# Tuning an antibody against FluMu protein C

A phenylalanine sits on a loop just past the end of a helix, at a site it shares with tyrosines and a run of arginines. It belongs to our target, Mu-like prophage FluMu protein C from *Haemophilus influenzae*. The binder is an antibody Fv, made of heavy chain (HC) and light chain (LC) variable domains.

Target sequence: MAHYFGGKSFYLPAGDKIKEALRDAQIYQEFNGKNVPDLIKKYRLSESTIYAILRNQRTLQRKRHQMDFNFS

Starting design: VH: QVQLVQSGAEVKKPGASVKVSCKASGYNFTDYDMEWVRQAPRQGLEWMGEIGPASEETRLNQKFKDRVTMTRDTSTSTVYMELSSLRSEDTAVYYCARRYNNRFLFYWGQGTLVTVSS VL: DIVMTQTPLSLSVTPGQPASISCRSSQSNPYLQELIEYYWYLHKPGQPPQLLIYEVSNRASGVPDRFSGSGSGTDFTLKISRVEAEDVGVYYCMQLLLKLLTFGGGTKVEIK

Folding the sequences together gives this model.
């Protein structure tokens, strides 16, 4: 339900980026090679969005671990 | 340096269990999953599963799901893989391994030969 | 289930001659194919597997330049331009789909 201030609708976008990051990380963890249809249903996202999330998560994992390697 | 040291060779009879240990050093043990891979003469390399370092969460190859248990001891930086209801086809060299940058297998234990014979 | 099919199953090579090993992924989904990374490993008796090629065509550190990888889509090739005695062992391709590892069946290389 929307909240109104001064007669205009107003969005309260608290924590949406954090929720999406956690969702995306969870999708990556749950992916098993065969379950894209299940992920689509569970998270109510389009097939193309699931693939984009998986691609982005792979990129993030590469950057994180590359930094860890350089530390050793 | 990253180093993975495994327990010694085992000889087992069909129906028994075997528990192989893998002691890790040279990195923060809880930062990386540990993988188990075996090499059987007729089946080649097979990924058996992985164990998460902090939570003991596992992901297991469905082929082994009912016979494999993986545990770890953070105080000794050691992981364990136990394979139950052994069969002759389980005769193999068992490796623990760790990924480079959470991607491909790069650090390997020396291997543990498990022989299953009647 | 995804299968990595290697050919040939074995290869007997005269020293100094070239060798070629093929690998094919059964992954049919083009969007998942784009996420797959391909690797080659050599397993010598008494030693753990060693990485030869990462991401289709990049040689791992210390791997001689007589080893080369190539391929696209689902078909990949490892070539050894001049086989040497130290190259004997079983060669495996490996598919990495995000965190999922799948090995090929292996190709035994021997010197005749």
């Amino acid at each position: 339900m929307a909240h109104y201030f001064g007669g205009k609708s107003f969005y309260l976008p608290a924590g949406d980026k954090i929720k999406e990051a956690l969702r995306d990380a969870q999708i990556y963890q749950e992916f098993n090679g065969k379950n894209v249809p299940d992920l689509i249903k569970k998270y109510r996202l389009s097939e193309s969005t699931i693939y984009a999330i998986l691609r982005n998560q792979r990129t993030l994992q590469r950057k994180r671990h590359q930094m860890d390697f350089n530390f050793s | 340096q990253v180093q993975l040291v495994q327990s010694g060779a085992e000889v087992k009879k069909p129906g028994a269990s075997v528990k192989v240990s893998c002691k890790a050093s040279g990195y923060n043990f809880t930062d990386y999953d540990m993988e188990w891979v075996r090499q059987a003469p007729r089946q080649g390399l097979e990924w058996m599963g992985e164990i998460g370092p902090a939570s003991e969460e596992t992901r297991l190859n469905q082929k082994f799901k009912d016979r494999v248990t993986m545990t770890r001891d953070t105080s000794t930086s050691t992981v364990y893989m136990e394979l139950s209801s052994l069969r002759s086809e389980d005769t193999a060299v068992y490796y623990c391994a760790r990924r480079y940058n959470n991607r491909f297998l790069f650090y390997w234990g020396q291997g543990t030969l498990v022989t299953v014979s009647s | 289930d995804i299968v990595m099919t290697q050919t040939p199953l074995s290869l007997s090579v005269t020293p100094g001659q070239p060798a070629s090993i093929s690998c094919r992924s059964s992954q049919s989904n083009p969007y998942l194919q784009e996420l797959i990374e391909y690797y080659w490993y050599l397993h010598k008796p008494g030693q753990p597997p060693q990485l030869l090629i990462y991401e289709v065509s990049n040689r791992a550190s210390g791997v001689p330049d007589r080893f080369s990888g190539s391929g696209s889509g689902t078909d990949f090739t490892l070539k050894i331009s001049r086989v040497e005695a130290e190259d004997v062992g079983v060669y495996y391709c490996m598919q990495l789909l995000l965190k999922l590892l799948t090995f090929g069946g292996g190709t035994k290389v021997e010197i005749k």

Every structure and binding effect here is computed rather than measured. Binder residues carry an HC or LC label, and numbering runs sequentially along each chain instead of following an antibody scheme. Each design is compared with the parent sequence, meaning the best one so far.

## 1. HC Y107I

Problem: What does HC Y107I, an aromatic-to-aliphatic swap in CDR-H3, do?

Solution: It is predicted to diminish binding, so the parent sequence stays. Neither residue touches the target consistently, but the binder shifts. HC D31 and HC D33 gain salt bridges to target K8 and R64, while HC R103 leaves target R62. These changes don't explain the decline.

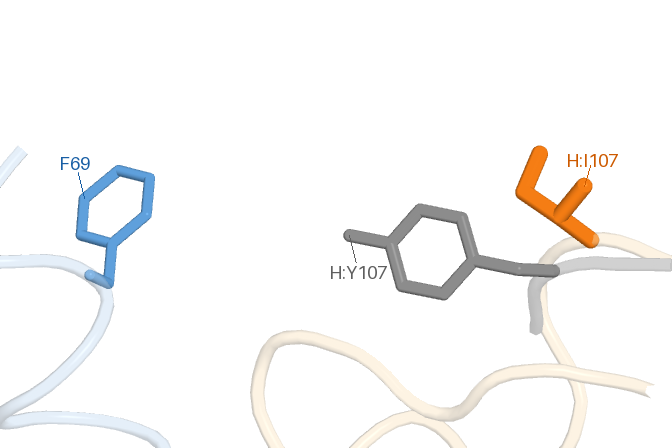
HC Y107I is shown with target F69, with the old side chain gray, the new one orange and the target blue. Throughout, dashed lines are the polar contacts of just the one model drawn; the text goes by what most predictions agree on, which may be fewer bonds.

## 2. LC N29V

Problem: How does CDR-L1 respond when LC N29V replaces an amide with a nonpolar branch?

Solution: The mutation is computed to be strongly unfavorable and is dropped. LC N29 hydrogen bonds to target Y51, which a valine side chain cannot do. Losing that bond is a plausible cause, though the mutant cannot be placed reliably on the target.

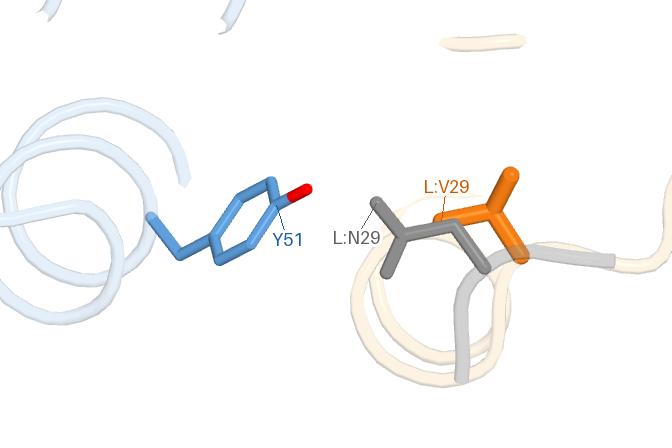
LC N29V is shown with target Y51.

## 3. HC N102S

Problem: What happens when HC N102S puts a smaller polar residue in CDR-H3?

Solution: Predicted binding is about level, and the parent sequence stands. The asparagine hydrogen bonds to target Q61 and rests against target H65. Serine keeps the H65 contact and bonds to that histidine instead, which looks like an even trade.

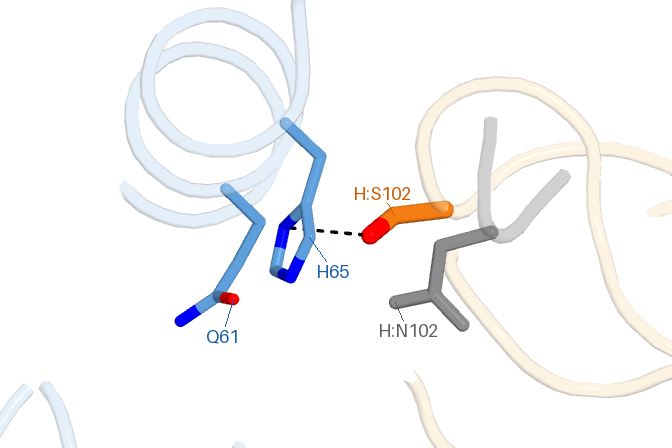
HC N102S appears with target Q61 and H65.

## 4. HC D31N, HC G52N and LC L96D

Problem: What comes of combining HC D31N in CDR-H1, HC G52N in CDR-H2 and LC L96D in CDR-L3?

Solution: Together they are predicted to boost binding greatly, and all three enter the parent sequence. None of the old residues has a stable target contact. Now HC N31 lies against target H65 and HC N52 grazes target R64, while LC D96 still has no regular partner.

Nearby, HC Y32 gains hydrogen bonds to the backbone of target H65 and M67, HC D33 forms a salt bridge with target R64, and HC R103 stops pressing on the like-charged target R62. A better-seated CDR-H1 may account for the gain, but no single mutation can be credited.

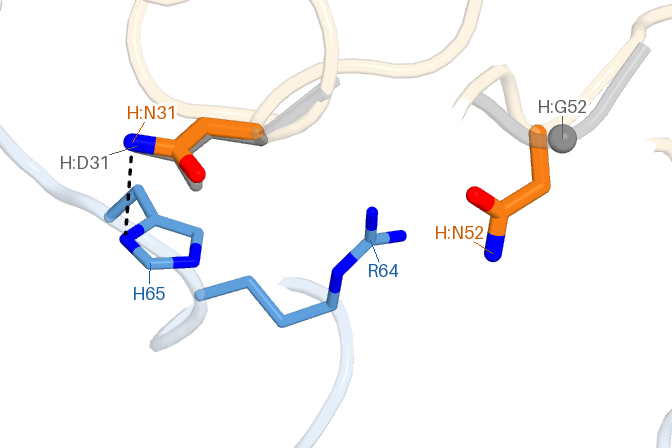
HC D31N and HC G52N are shown with target R64 and H65, with the old binder overlaid on the new pose.

## 5. LC E34D

Problem: Does shortening a CDR-L1 acid with LC E34D matter?

Solution: The change is computed to be roughly neutral and is not kept. Both acids form a salt bridge with target R55, so the pairing seems to tolerate either length.

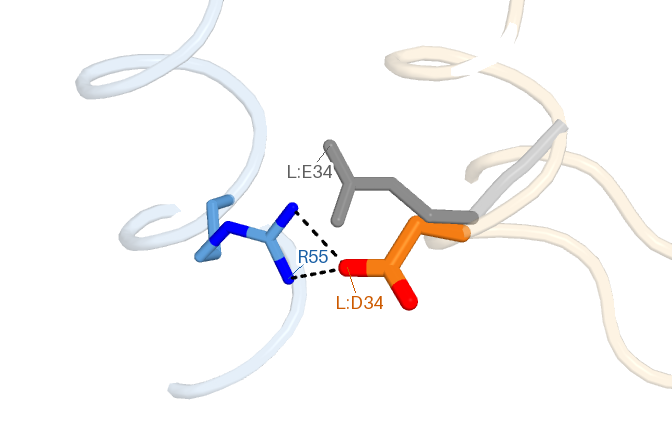
LC E34D is drawn with target R55.

## 6. HC F104Y, LC K99R and LC L100I

Problem: How do HC F104Y in CDR-H3 and LC K99R and LC L100I in CDR-L3 fare together?

Solution: The set is computed to be unfavorable and is discarded. HC position 104 makes no lasting target contact either way, and LC I100 meets target F31 and N32 as leucine does. LC R99 reaches target Q61 but keeps a positive charge near target R64. Amid other rearrangements, HC Y32 loses its bond to the target M67 backbone. Each swap is conservative, and the contacts identify no culprit.

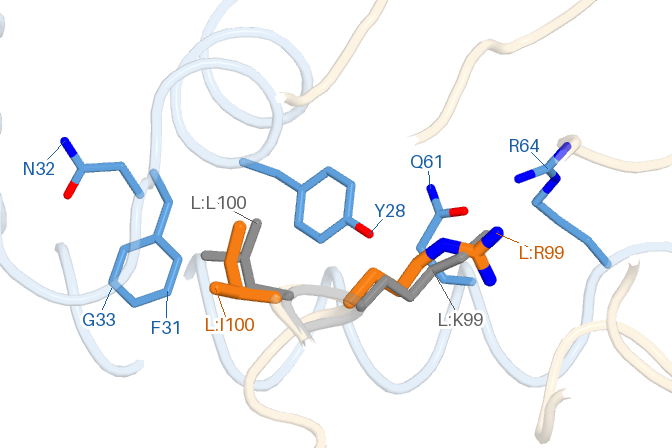
LC L100I and LC K99R are shown with target Y28, F31, N32, G33, Q61 and R64.

## 7. HC E57N

Problem: What follows when HC E57N turns a CDR-H2 acid into a shorter, neutral amide?

Solution: A slight boost in binding is predicted, and the mutation joins the parent sequence. Glutamate only brushes target Q29, whereas asparagine settles against it. The HC N101 backbone also gains a hydrogen bond to target Q66. Either could supply the small benefit.

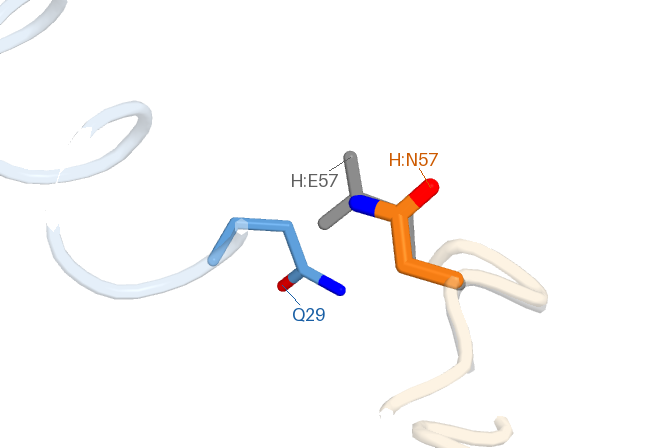
HC E57N appears with target Q29.

## 8. HC N102G, HC R103I and LC K99G

Problem: What is the effect of HC N102G and HC R103I in CDR-H3, along with LC K99G in CDR-L3?

Solution: This design is predicted to boost binding and becomes the parent sequence. Beforehand, HC R103 sits near target R62 and LC K99 near target R64, positive against positive. Their replacements are uncharged and make no persistent target contact. At HC position 102, a hydrogen bond to the target R64 backbone gives way to a backbone-to-backbone bond with target H65.

HC Y32 also engages target D68, though some other HC contacts lapse. Relief of charge repulsion is a reasonable explanation, but the mutations arrive together and their shares are unknown.

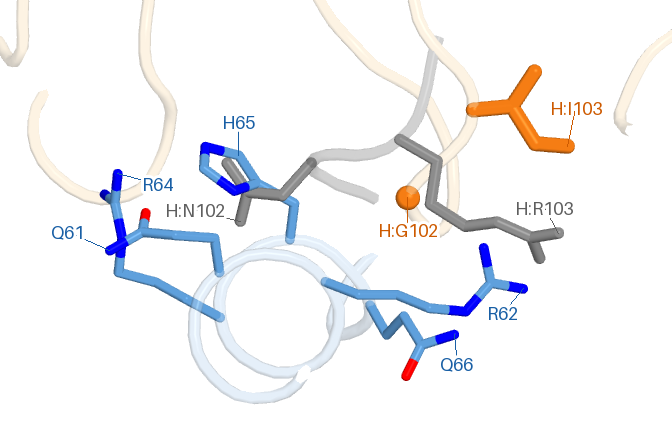
HC N102G and HC R103I are shown with target Q61, R62, R64, H65 and Q66.

## 9. LC Y31L

Problem: What happens when LC Y31L removes an aromatic ring from CDR-L1?

Solution: Computed binding hardly moves, so tyrosine stays. Both side chains lean on target Y51, suggesting that nonpolar bulk serves here with or without a ring.

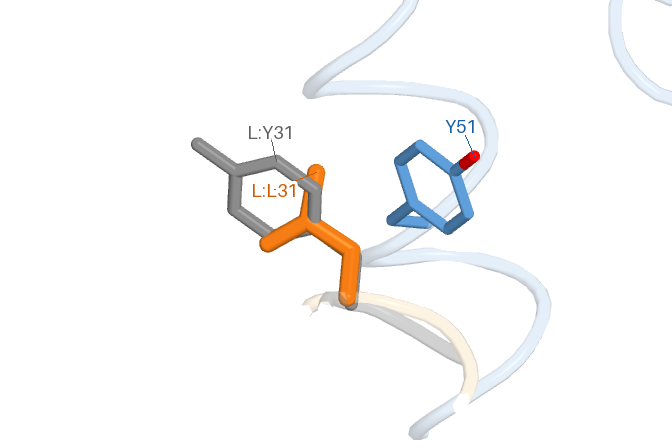
LC Y31L is drawn with target Y51.

## 10. HC R59W

Problem: How does the interface respond to a large aromatic in CDR-H2, through HC R59W?

Solution: The mutation is predicted to diminish binding sharply and is rejected. Arginine hydrogen bonds to target Y28 and lies along target Y28 and Q29. Tryptophan still touches Y28 but bonds to the Q29 backbone instead. The binder shifts, and HC Y32 loses its bonds to target D68. The rigid indole probably cannot reproduce arginine's flexible reach and bonding geometry.

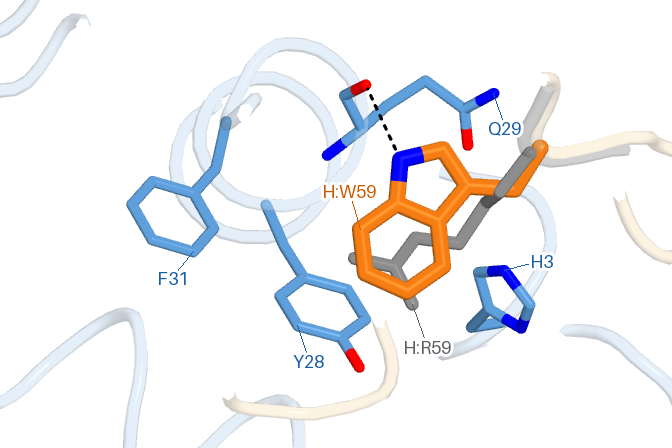
HC R59W is shown with target H3, Y28, Q29 and F31, with the old binder overlaid on the new pose.

## 11. LC E55Y

Problem: What does trading charge for a ring in CDR-L2, with LC E55Y, do?

Solution: The predicted effect is about neutral, and glutamate remains. Its salt bridge to target R62 becomes a glancing tyrosine contact. Either that bridge contributes little, or new contacts such as HC Y100 with target N70 offset its loss.

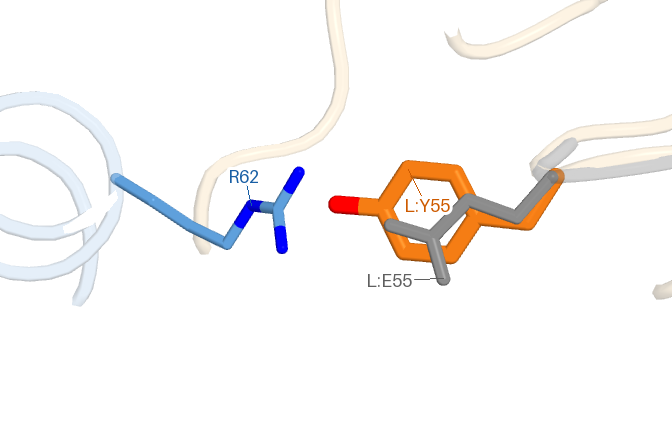
LC E55Y appears with target R62.

## 12. HC N57E

Problem: What happens if HC N57E restores the original CDR-H2 glutamate?

Solution: Binding is computed to be much the same, and asparagine is retained. In this background both residues merely skim target Q29. The slight advantage in design 7 may therefore be marginal or depend on the surrounding sequence.

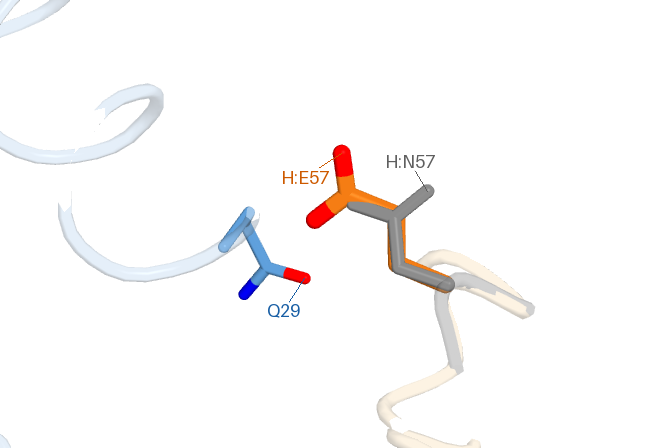
HC N57E is shown with target Q29.

## 13. LC E37D

Problem: How does a shorter acid fare in CDR-L1 with LC E37D?

Solution: No real change in binding is predicted, so the parent sequence holds. Glutamate pairs with target R58, and aspartate with both target R58 and R62. However, HC R98 loses its salt bridge to target D68, so gains and losses may cancel.

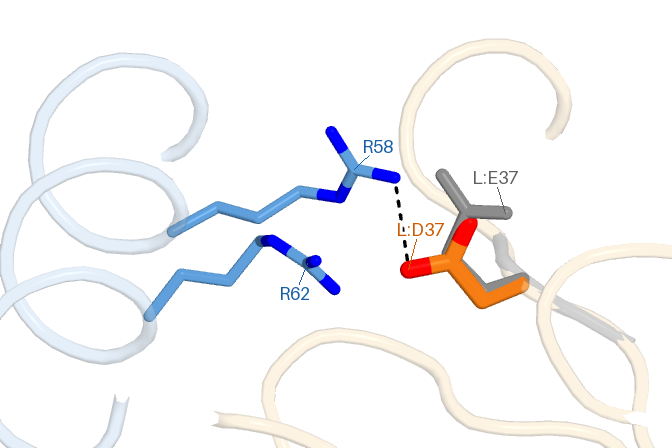
LC E37D is drawn with target R58 and R62.

## 14. LC L98Q

Problem: What does LC L98Q, which puts a polar amide in CDR-L3, do?

Solution: It is computed to be highly unfavorable and is dropped. Leucine nestles among target Y28, F31, L54 and R58, whose rings and carbon chains offer a largely nonpolar surface. Burying an amide there would likely cost hydrogen bonds to water without replacing them. The mutant yields no trustworthy pose in which to check this.

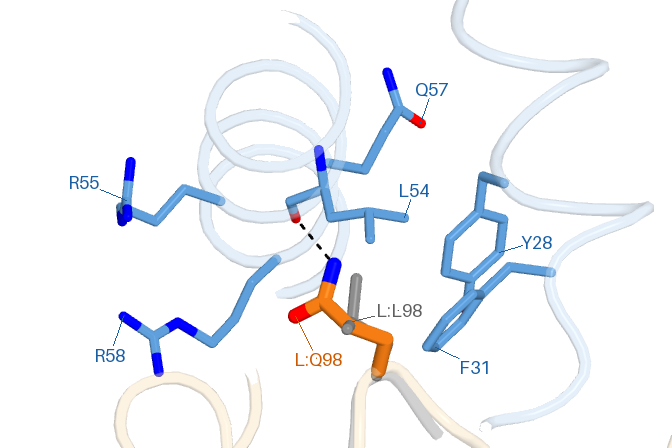
LC L98Q is shown with target Y28, F31, L54, R55, Q57 and R58.

## 15. LC L98I

Problem: What about LC L98I at the same position?

Solution: Predicted binding is essentially unchanged, and leucine stays. Isoleucine fits against the same target residues, Y28, F31, L54 and R58. Taken with the glutamine result, this suggests that hydrophobic character matters more than where the side chain branches.

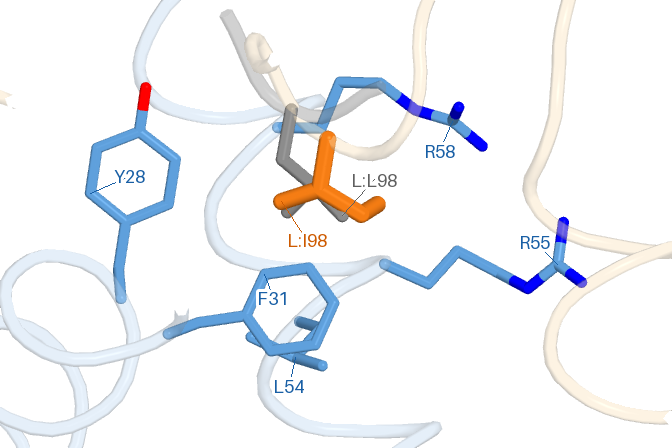
LC L98I appears with target Y28, F31, L54, R55 and R58.

## 16. HC Y32S, HC G102H and LC E34Y

Problem: What results from HC Y32S in CDR-H1, HC G102H in CDR-H3 and LC E34Y in CDR-L1?

Solution: The combination is computed to be about neutral and is not adopted. HC S32 gives up tyrosine's contacts with target D68 and scarcely reaches target H65. LC Y34 loses the salt bridge to target R55 and the backbone bond to target R58. HC H102 exchanges glycine's backbone bond to target H65 for hydrogen bonds to target R62 and Q66. These may compensate, or the lost contacts may be worth little.

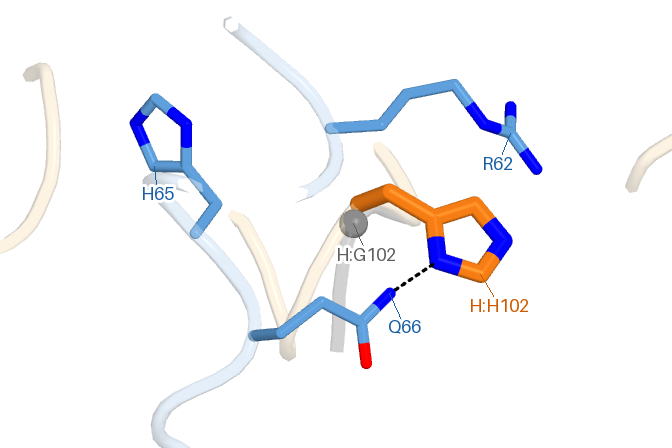
HC G102H is shown with target R62, H65 and Q66.

## 17. HC Y100R

Problem: Does adding a positive charge to CDR-H3 with HC Y100R change things?

Solution: The prediction is close to a tie, leaving the parent sequence in place. Both residues rest on target D68, and arginine adds a hydrogen bond to the target N70 backbone. No salt bridge to D68 appears, which may be why the charge brings no clear gain.

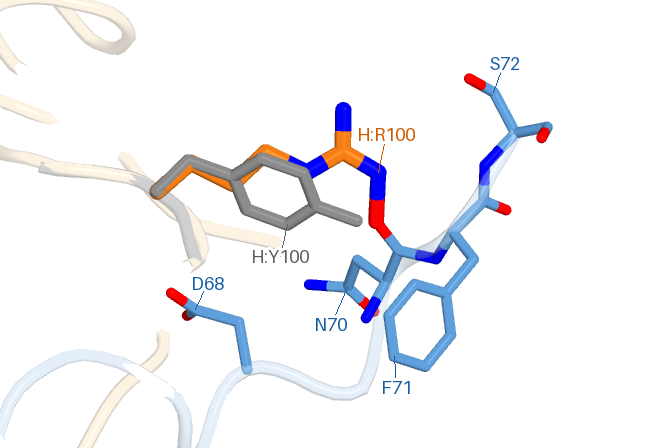
HC Y100R is shown with target D68, N70, F71 and S72, with the old binder overlaid on the new pose.

## 18. HC D33S, HC I103R and LC Y31E

Problem: How do HC D33S in CDR-H1, HC I103R in CDR-H3 and LC Y31E in CDR-L1 act together?

Solution: They are predicted to diminish binding, and none is kept. HC S33 loses aspartate's salt bridge to target R64 and retains only a faint touch on target H65. HC R103 again places a positive charge against target R62. LC E31 still meets target Y51, though with a charged group in place of a ring. A poorer charge match is plausible, but the effects cannot be separated.

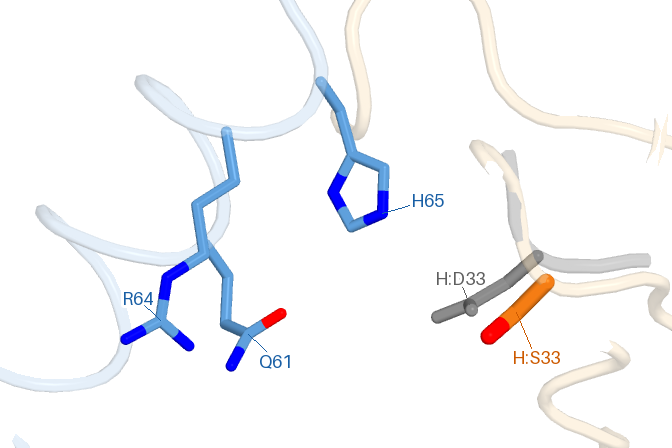
HC D33S is drawn with target Q61, R64 and H65.

## 19. HC N31M

Problem: What does a longer, nonpolar side chain do in CDR-H1 with HC N31M?

Solution: Computed binding stays about even, so asparagine remains. It lightly touches target R64 and H65, while methionine lies against target M67 and bonds to target R64 through its own backbone. The contacts don't explain why this closer engagement adds so little.

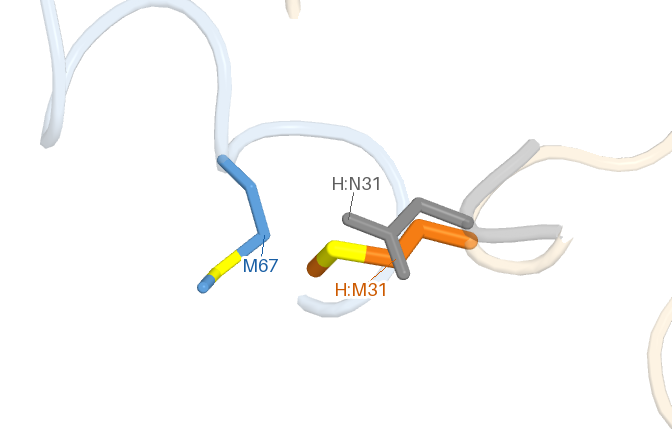
HC N31M appears with target M67.

## What this target wants

The best sequence is design 8, predicted to bind far better than the start. It carries HC D31N, HC G52N and LC L96D from design 4, HC E57N from design 7, and its own HC N102G, HC R103I and LC K99G. Its interface is modelled with confidence.

Final design: VH: QVQLVQSGAEVKKPGASVKVSCKASGYNFTNYDMEWVRQAPRQGLEWMGEINPASENTRLNQKFKDRVTMTRDTSTSTVYMELSSLRSEDTAVYYCARRYNGIFLFYWGQGTLVTVSS VL: DIVMTQTPLSLSVTPGQPASISCRSSQSNPYLQELIEYYWYLHKPGQPPQLLIYEVSNRASGVPDRFSGSGSGTDFTLKISRVEAEDVGVYYCMQDLLGLLTFGGGTKVEIK

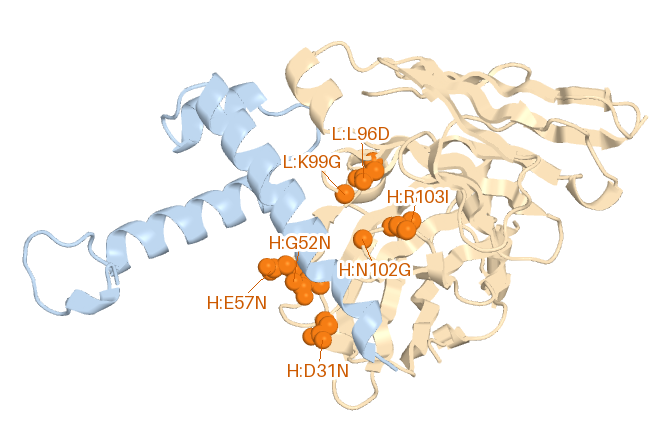
The whole final complex shows the target in pale blue and the binder in pale orange, with side chains that differ from the start as orange spheres.

The predictions favor three anchors most clearly. LC position 98 suits a hydrophobic residue, leucine or isoleucine, against target Y28, F31, L54 and R58, with LC L32, LC L97 and LC L100 also gathering around F31. LC position 29 favors asparagine, hydrogen bonded to target Y51. HC position 59 favors arginine, lying along target Y28 and Q29.

Around these anchors, the predictions lean toward acidic or neutral residues facing the target's arginines. LC E34, LC E37, LC E55 and HC D33 pair with target R55, R58, R62 and R64, respectively, although not every bridge appears necessary. Uncharged residues at HC position 103 and LC position 99 fit this pattern, but their support, like that for HC D33, comes from combined mutations. HC positions 31, 100 and 102 and LC position 31 each accept a different side chain with little predicted effect.

The things to avoid, by these predictions, are a polar amide at LC position 98, valine in place of the hydrogen-bonding LC N29, tryptophan at HC position 59 and, more tentatively, positive charge beside target R62 or R64.